# Redesigning a minibinder for a PepSY domain-containing protein

The target is a PepSY domain-containing protein from Chloroflexota.

Target sequence, possibly a single domain: MTDELVSKVSRQVTKTFPEMRGVRPTVKRETGGDDDPRYLLTYKGKADLPGGKTLSRIVRVVADDRGRIIRISTSR

Starting binder: QESLEIESDGDTLRIRFPAANRRLYESRVRRVKERVPGTNFPQRLRRDNGTYTLIVKNVPDDVAERFRRVAFALQ

Predicted complex (target, then binder):
């Protein structure tokens, strides 16, 4: 997965999760789809909470080799 | 505790929530639809193993992006 594709996915992620701006994801090739490869991007960031506290948040994104989001979920 | 998950499969969008609160699930779905123009896509609600999945068909890519953005913002 190229740096260009990571940037494309990250722009989409930041629109949905502004707290992930500037967060560099880990990237793993996901099993399955041998002729249609999928990649798991994991963003670990912090969301601001009331009372001045922060919460660690994980966003997991599965994307194809064109930078399209196939699946997206959060831990919170 | 798993939260909202959204999956795209061609022009089909699958939106999954934990099923512990059907009323909250239905309220969320209604609120998302209000904010995504042109939401008269064919849809079905399926329940499996304590999870509700909304299956929305014939969703163009740009509309799917709006669904994801709005749904997670309302979470």
């Amino acid at each position: 997965m190229t740096d260009e594709l990571v940037s494309k996915v990250s722009r989409q992620v930041t629109k949905t999760f502004p707290e992930m701006r500037g967060v560099r994801p880990t990237v793993k090739r996901e099993t399955g789809g041998d002729d249609d490869p999928r990649y798991l991007l994991t963003y670990k960031g912090k969301a601001d909470l009331p009372g001045g506290k922060t919460l660690s948040r994980i966003v997991r994104v599965v994307a194809d080799d064109r930078g399209r989001i196939i699946r997206i979920s959060t831990s919170r | 505790q798993e939260s909202l998950e959204i999956e795209s499969d061609g022009d089909t969008l699958r939106i999954r929530f934990p099923a512990a609160n059907r009323r909250l699930y239905e309220s969320r779905v209604r609120r998302v639809k209000e904010r995504v123009p042109g939401t008269n896509f064919p849809q079905r609600l399926r329940r499996d193993n304590g999870t509700y999945t909304l299956i929305v068909k014939n969703v163009p890519d740009d509309v799917a992006e709006r669904f994801r953005r709005v749904a997670f913002a309302l979470q």

All structures and outcomes here come from computation, with nothing measured by experiment.

## Round 1: F72→H and Q75→W

F72, on the binder's second helix, nestles against target T16, F17, I72, S73 and T74, while binder Q75 hydrogen-bonds to T74. Is this variant worth synthesizing for tighter binding?

Prediction: No, it probably binds far worse.

No reliable bound arrangement emerges. Polar histidine may suit the greasy patch poorly, though the bulky tryptophan could also be responsible. Only improvements carry forward, so the starting binder remains the best design so far.

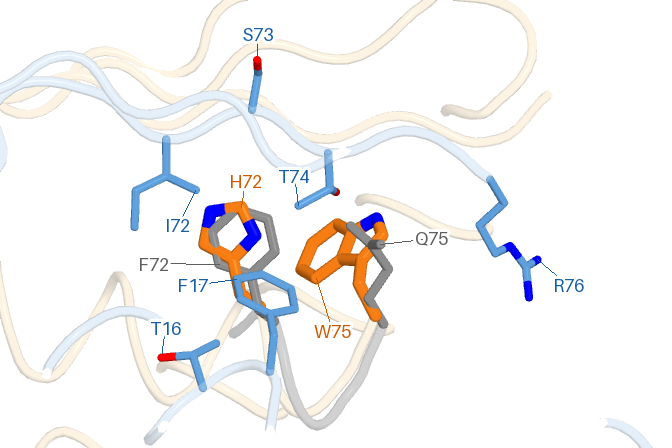
F72→H and Q75→W near target T16, F17, I72 and T74, with old side chains gray, new ones orange and target residues blue. Each close-up shows one of several predicted models, with close polar atoms joined by dashes; a bond that most other predictions lack is treated as absent in the text.

## Round 2: E5→P, D61→E, R68→K and F72→M

Binder E5 lies against target R71 and S73, forming a salt bridge with R71, and binder D61 pairs with target R68. The binder's own R68 rests on target I69 and I72, next to F72's patch. Do these replacements weaken or strengthen binding?

Prediction: They weaken it greatly.

The binder cannot be placed with confidence. Proline may distort its first strand, but four simultaneous changes obscure the cause.

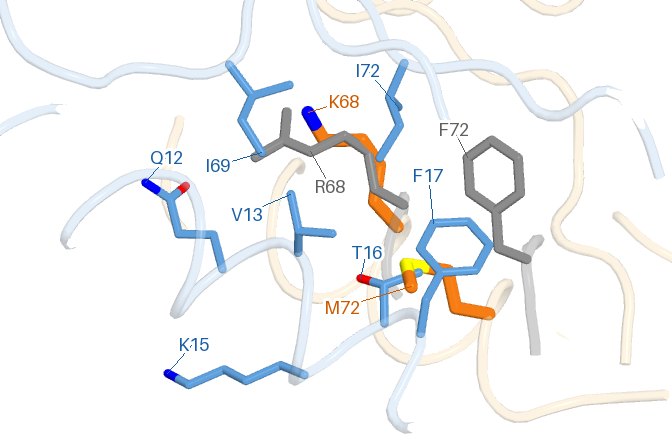
F72→M and R68→K overlaid on the earlier pose, near target T16, F17, I69 and I72.

## Round 3: E65→L and R68→A

Binder E65 forms a salt bridge with target K15, and binder R68 covers target I69 and I72. Is this variant a weaker or stronger partner?

Prediction: Much weaker, it appears.

No convincing complex forms in the model. Alanine is too short to reach across two isoleucines as arginine does, which may contribute.

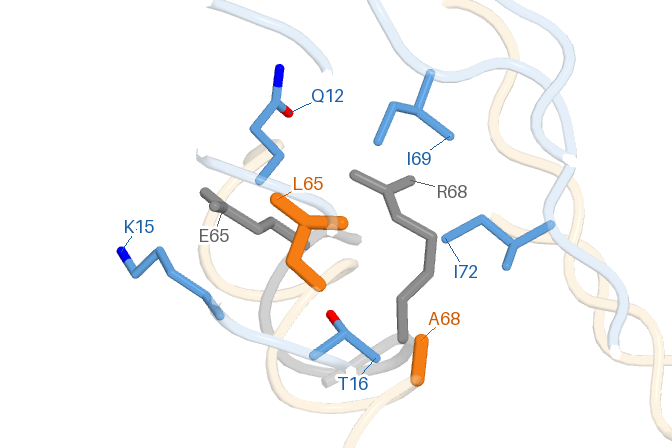
E65→L and R68→A near target K15, I69 and I72.

## Round 4: E5→P and R68→K

Binder E5 meets target R71 and S73, while binder R68 meets target I69 and I72. Does this pair reduce the binder's hold?

Prediction: Yes, the modelled hold drops sharply.

The placement is again uncertain, so half of round 2's replacements suffice for a large loss. Proline removes a negative charge and fits strands poorly, while lysine lacks arginine's broad, flat tip. Either could matter.

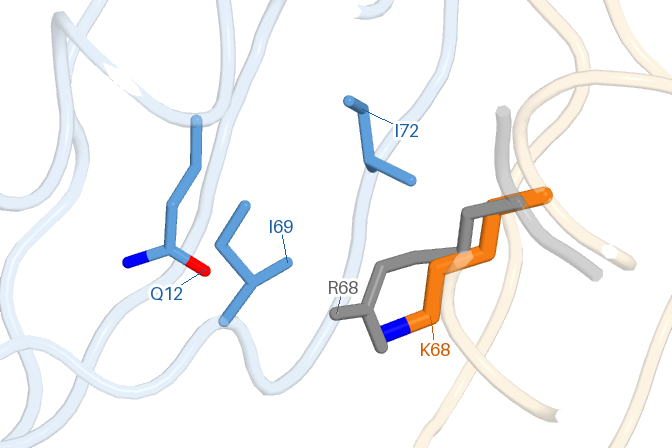
R68→K overlaid on the earlier pose, near target Q12, I69 and I72.

## Round 5: E65→A and R69→N

Binder E65 pairs with target K15, while binder R69 only grazes target K15 and T16. What is the verdict on these replacements?

Prediction: Unfavourable; computed binding goes down.

N69 gains a hydrogen bond to target T16, but A65 makes no lasting contact. The new bond may not repay the lost salt bridge.

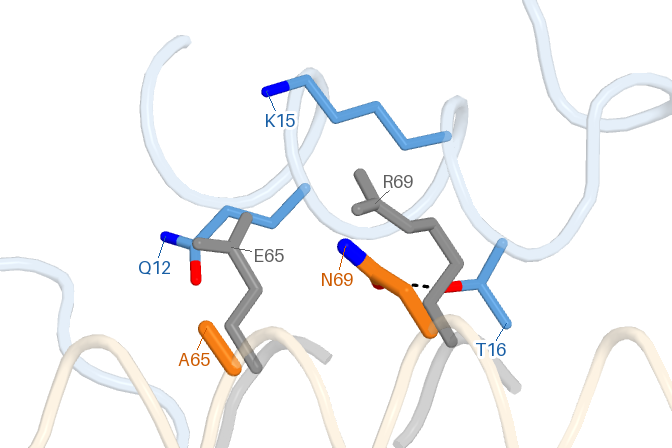
R69→N and E65→A near target Q12, K15 and T16.

## Round 6: Q1→N, S8→R, V29→A and E65→Q

In the binder, Q1 brushes target S75, S8 bonds backbone to backbone with target I70, and E65 pairs with target K15. V29 has no regular target contact. Is this variant worth making for tighter binding?

Prediction: Yes, likely worth it; binding improves.

Q65 hydrogen-bonds to target T16 and the backbone of Q12, and binder R68 gains a bond to the backbone of target I69. R8 keeps the strand pairing despite lying near the like-charged target R68, while N1 and A29 hold nothing on the target. The new hydrogen bonds plausibly explain the gain, though no replacement is tested alone. All four enter the best design so far.

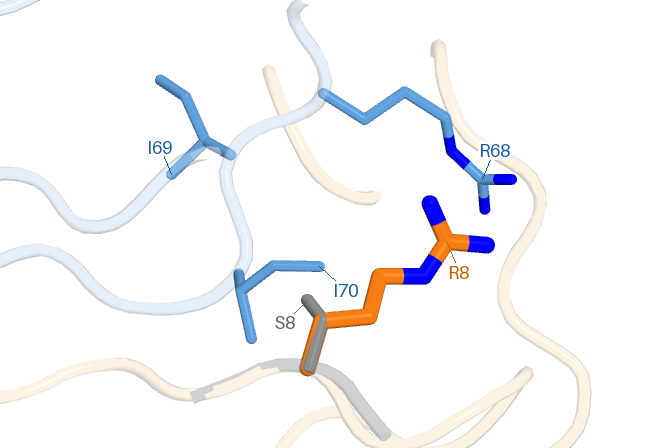
S8→R near target R68, I69 and I70.

## Round 7: S3→P, E7→V, R8→S and F72→M

Binder S3 now skims target T74, E7 forms a salt bridge with target R71, R8 pairs with target I70, and F72 covers the patch around target F17. Do these replacements weaken or strengthen binding?

Prediction: They weaken it severely.

No dependable pose is found. Serine already supported pairing at position 8, so suspicion falls more on the proline, the lost charge or the missing ring.

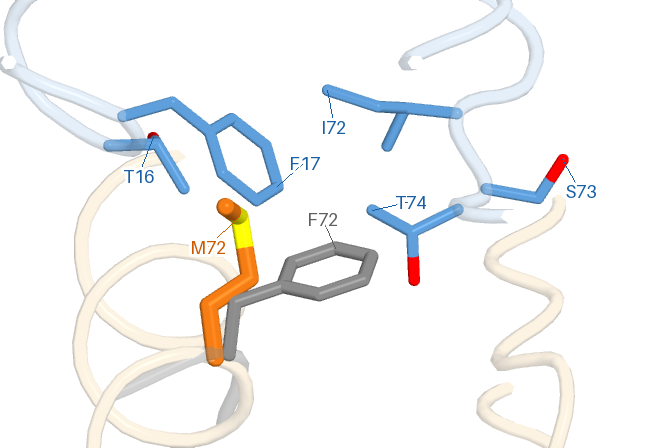
F72→M overlaid on the earlier pose, near target T16, F17, I72, S73 and T74.

## Round 8: L4→F and E7→I

Binder L4 lightly touches target I72, S73 and T74, and binder E7 pairs with target R71. Does this variant make a weaker or stronger partner?

Prediction: Far weaker, it seems.

F4 touches the same residues just as lightly. I7 leans on target R71, and binder R8 on target I70. That packing probably cannot replace a carboxylate's attraction to arginine, although the larger F4 may share the blame.

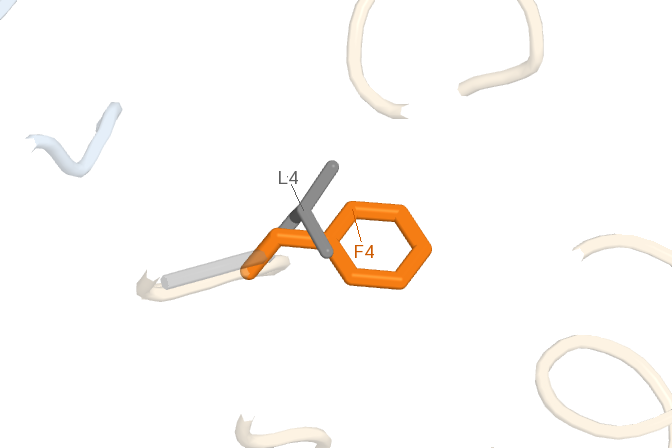
L4→F, with no target residue near enough to show.

## Round 9: E5→N, I6→Q, R8→Y and D61→E

Binder I6 and R8 form backbone hydrogen bonds with target I72 and I70, while binder E5 and D61 pair with target R71 and R68. Do these replacements loosen the hold?

Prediction: Yes, the expected hold is much reduced.

The complex is too uncertain to read. Backbone bonds need no particular side chain, but losing strand-friendly isoleucine and a neighbouring charge could unsettle this edge.

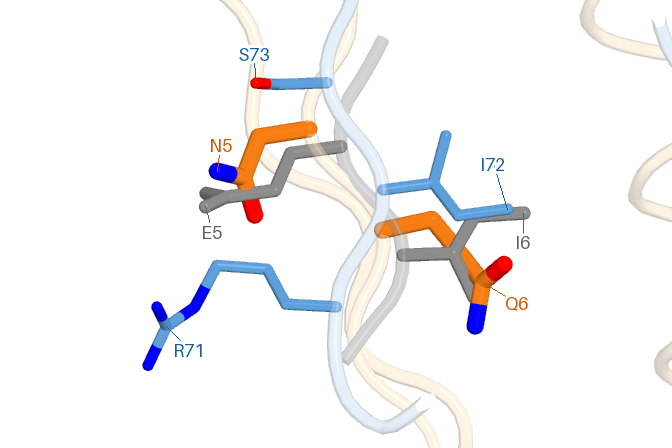
E5→N and I6→Q near target R71, I72 and S73.

## Round 10: I6→W and R68→L

Binder I6 pairs with target I72. Binder R68 rests on that same isoleucine and on target I69, whose backbone it hydrogen-bonds. What verdict does this pair earn?

Prediction: Strongly unfavourable; computed binding falls steeply.

The binder finds no clear position. Leucine's side chain cannot donate arginine's hydrogen bond, and tryptophan may crowd the junction of the two strands.

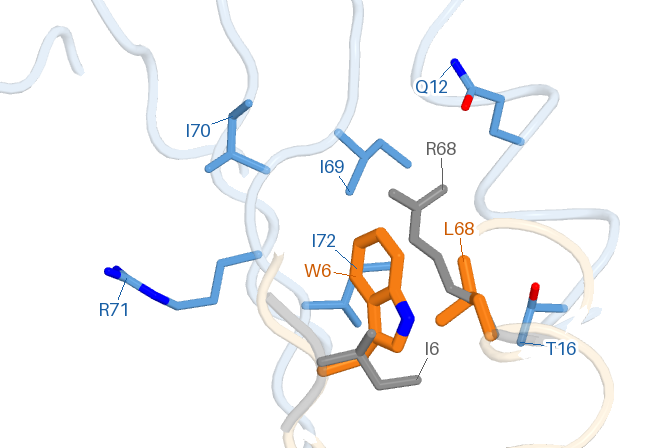
I6→W and R68→L near target I69, I70, R71 and I72.

## Round 11: I6→W, E7→H, D61→T and F72→I

Binder I6 and F72 both meet target I72, while binder E7 and D61 form salt bridges with target R71 and R68. Would this variant be worth synthesizing?

Prediction: No, it probably binds much worse.

Without a trustworthy pose, the cause stays open. Removing two acids that face arginines, along with the aromatic ring, could cost both attraction and fit.

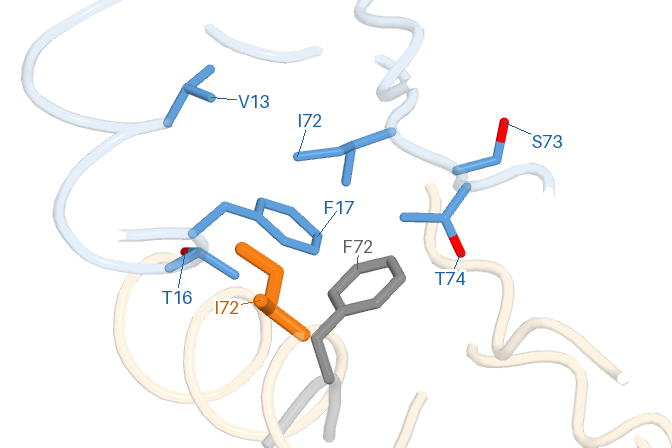
F72→I overlaid on the earlier pose, near target V13, T16, F17 and I72.

## Round 12: E2→M, E5→D, D61→R and F72→L

Binder E2 brushes target S75 and R76, E5 and D61 pair with target arginines, and F72 sits against target F17 and its surroundings. Is binding weakened or strengthened?

Prediction: Weakened, by a wide margin.

The model settles on no firm arrangement. R61 could repel target R68, aspartate has less reach than glutamate, and leucine lacks phenylalanine's flat face.

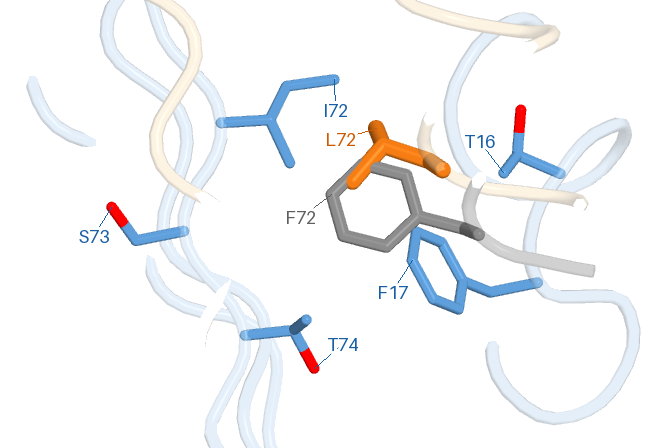
F72→L near target T16, F17, I72, S73 and T74.

## Round 13: E2→H and Q65→N

Binder E2 makes glancing contact with target S75 and R76, and binder Q65 hydrogen-bonds to target Q12 and T16. Is this a weaker or stronger partner?

Prediction: Apparently neither.

H2 has no persistent contact, and the shorter N65 just reaches target Q12. Q65's hydrogen bonds may therefore matter less than round 6 suggests. The round 6 binder remains the best design so far.

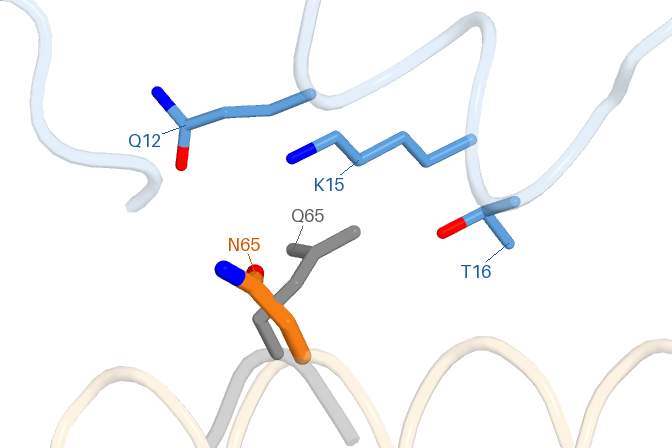
Q65→N near target Q12, K15 and T16.

## Round 14: R68→M and Q75→V

Binder R68 engages target I69 and I72, while binder Q75 now only skims target T74 and R76. Do these replacements reduce the hold?

Prediction: Yes, the modelled hold is far weaker.

M68 merely grazes target T16 and I72, V75 loses touch, and binder Q65 gives up both hydrogen bonds. Binder L4 gains a backbone bond to target T74, which seems too little to offset the loosened helix contacts.

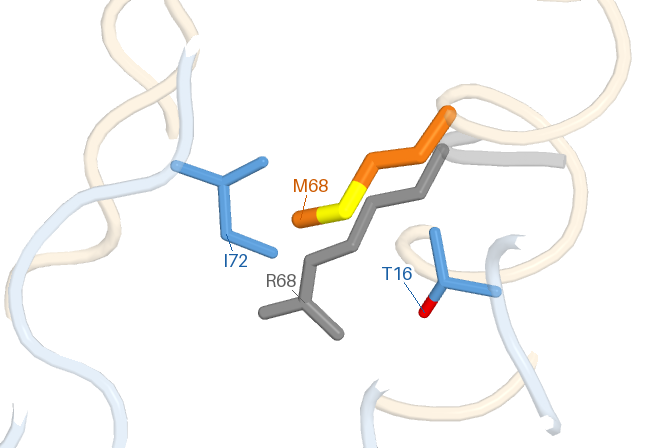
R68→M near target T16 and I72, with the old binder overlaid on the new pose.

## Round 15: T51→V and R68→Y

T51, in the binder's fourth strand, has no stable target contact, whereas binder R68 lies across target I69 and I72. What is the verdict here?

Prediction: Very unfavourable; expected binding goes far down.

Y68 preserves both the packing and the bond to target I69's backbone. Binder L4 gains a backbone bond to target T74, R8 moves clear of target R68 and onto I70, and F72 loses target S73. These contacts do not explain so large a drop.

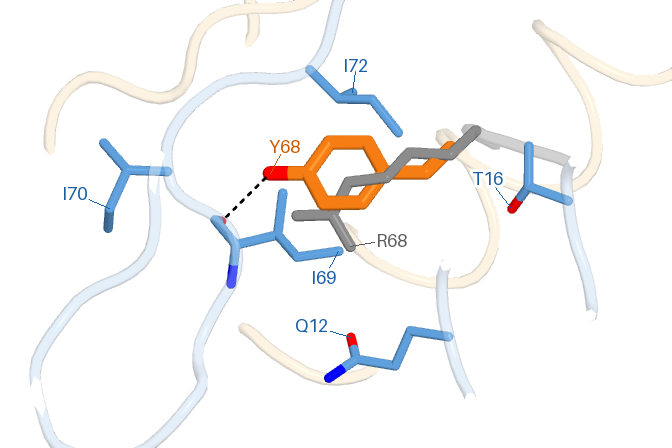
R68→Y near target Q12, T16, I69 and I72.

## Round 16: R8→P, T39→V, Q65→E and A71→L

Binder R8 pairs with the backbone of target I70, and Q65 bonds to target Q12 and T16. Binder T39 and A71 lack consistent target contacts. Is this one worth making for tighter binding?

Prediction: No, it likely binds far worse.

No credible pose appears. Proline is the natural suspect, though unproven, since it lacks the backbone NH that serine and arginine both offer a neighbouring strand.

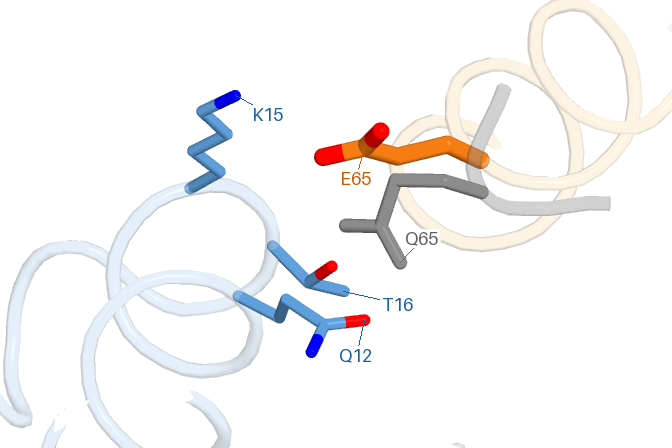
Q65→E near target Q12, K15 and T16.

## Round 17: E2→A, S3→V, R69→V and V70→A

Binder E2 and S3 brush the target's tail, from T74 to R76. Binder R69 grazes target K15 and T16, and V70 makes no lasting contact. Do these replacements weaken or strengthen binding?

Prediction: They strengthen it.

V69 settles against target K15, V3 lightly meets target T74 and S75, and neither alanine engages the target. Removing a positive charge beside K15 may help, as may valine's preference for strands. Binder R8 also moves away from target R68. The gain comes despite losing binder D61's salt bridge and binder R68's hydrogen bond, and all four replacements carry forward.

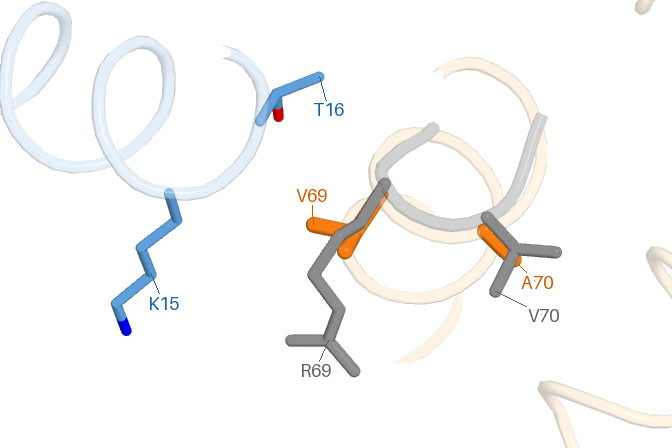
R69→V and V70→A near target K15 and T16.

## Round 18: E5→V, E7→V, R8→T and D61→N

Binder E5 still pairs with target R71, and R8 with target I70. Binder E7 now only skims those two, as D61 does target R68. Is this variant a weaker or stronger partner?

Prediction: Much weaker, apparently.

Its position on the target is unresolved. Valine and threonine suit strands, so losing three acids near target arginines seems the likelier problem.

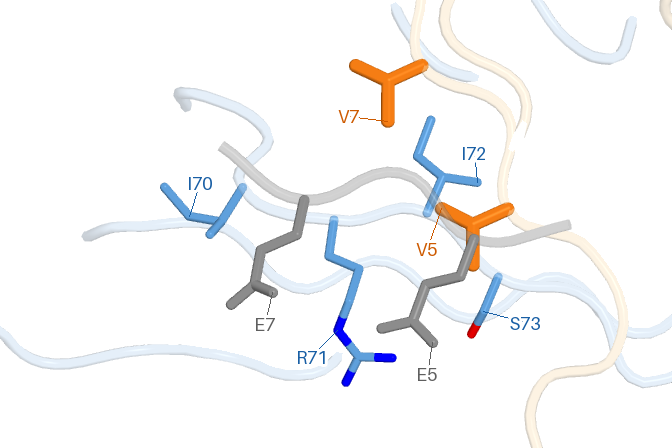
E5→V and E7→V near target I70, R71, I72 and S73.

## Round 19: K33→I and A71→L

Neither K33, in the binder's first helix, nor A71, in its second, keeps contact with the target. Does replacing them reduce the hold?

Prediction: No, the computed hold becomes firmer.

The new side chains also stay off the target. Binder V3, however, gains a backbone bond to target T74 and rests against R76, while F72 gains packing with target S73. The larger hydrophobic residues may adjust the binder's own packing and so seat it better. Both are kept, and A71→L now looks an unlikely sole cause of round 16's loss.

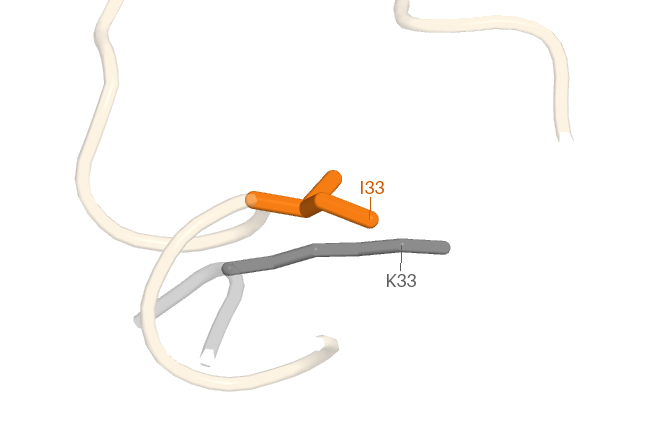
K33→I, with no target residue near enough to show.

## The final design

The round 19 binder is the best overall, combining the replacements from rounds 6, 17 and 19. It has a confidently modelled interface and is predicted to bind far better than the start.

Final sequence: NAVLEIERDGDTLRIRFPAANRRLYESRARRVIERVPGTNFPQRLRRDNGTYTLIVKNVPDDVAQRFRVALFALQ

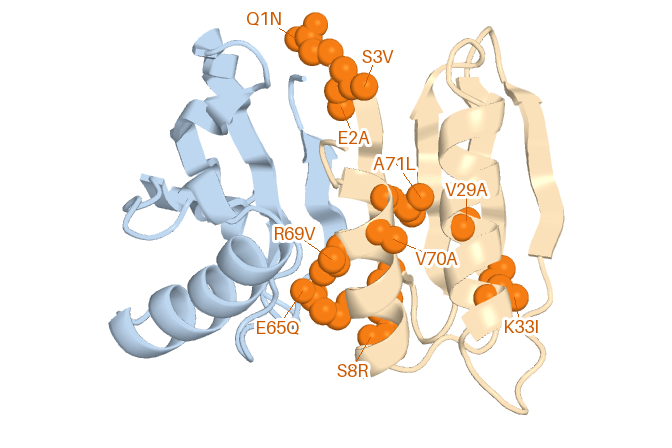
The final complex, with the target pale blue, the binder pale orange and side chains that differ from the start as orange spheres.

## What this target wants from a binder

The predictions favour a binder strand that pairs with the target's own. Binder V3 and L4 bond to the backbone of target T74, I6 to that of I72, and R8 to that of I70. Between them, glutamates at binder positions 5 and 7 complement target R71.

On the binder's second helix, they favour phenylalanine at 72 for the patch around target T16, F17 and I72, and arginine at 68 across target I69 and I72. Every variant altering either fares far worse, though always alongside other changes. A neutral amide suits position 65, and beyond the helix, binder L74 rests on target L55 and R57. Valines at binder positions 3 and 69, and larger hydrophobic residues at 33 and 71, belong to favourable combinations.

The predictions argue against proline in the pairing strand, stripping the acids that face target R71, and trading away binder I6, R68 or F72.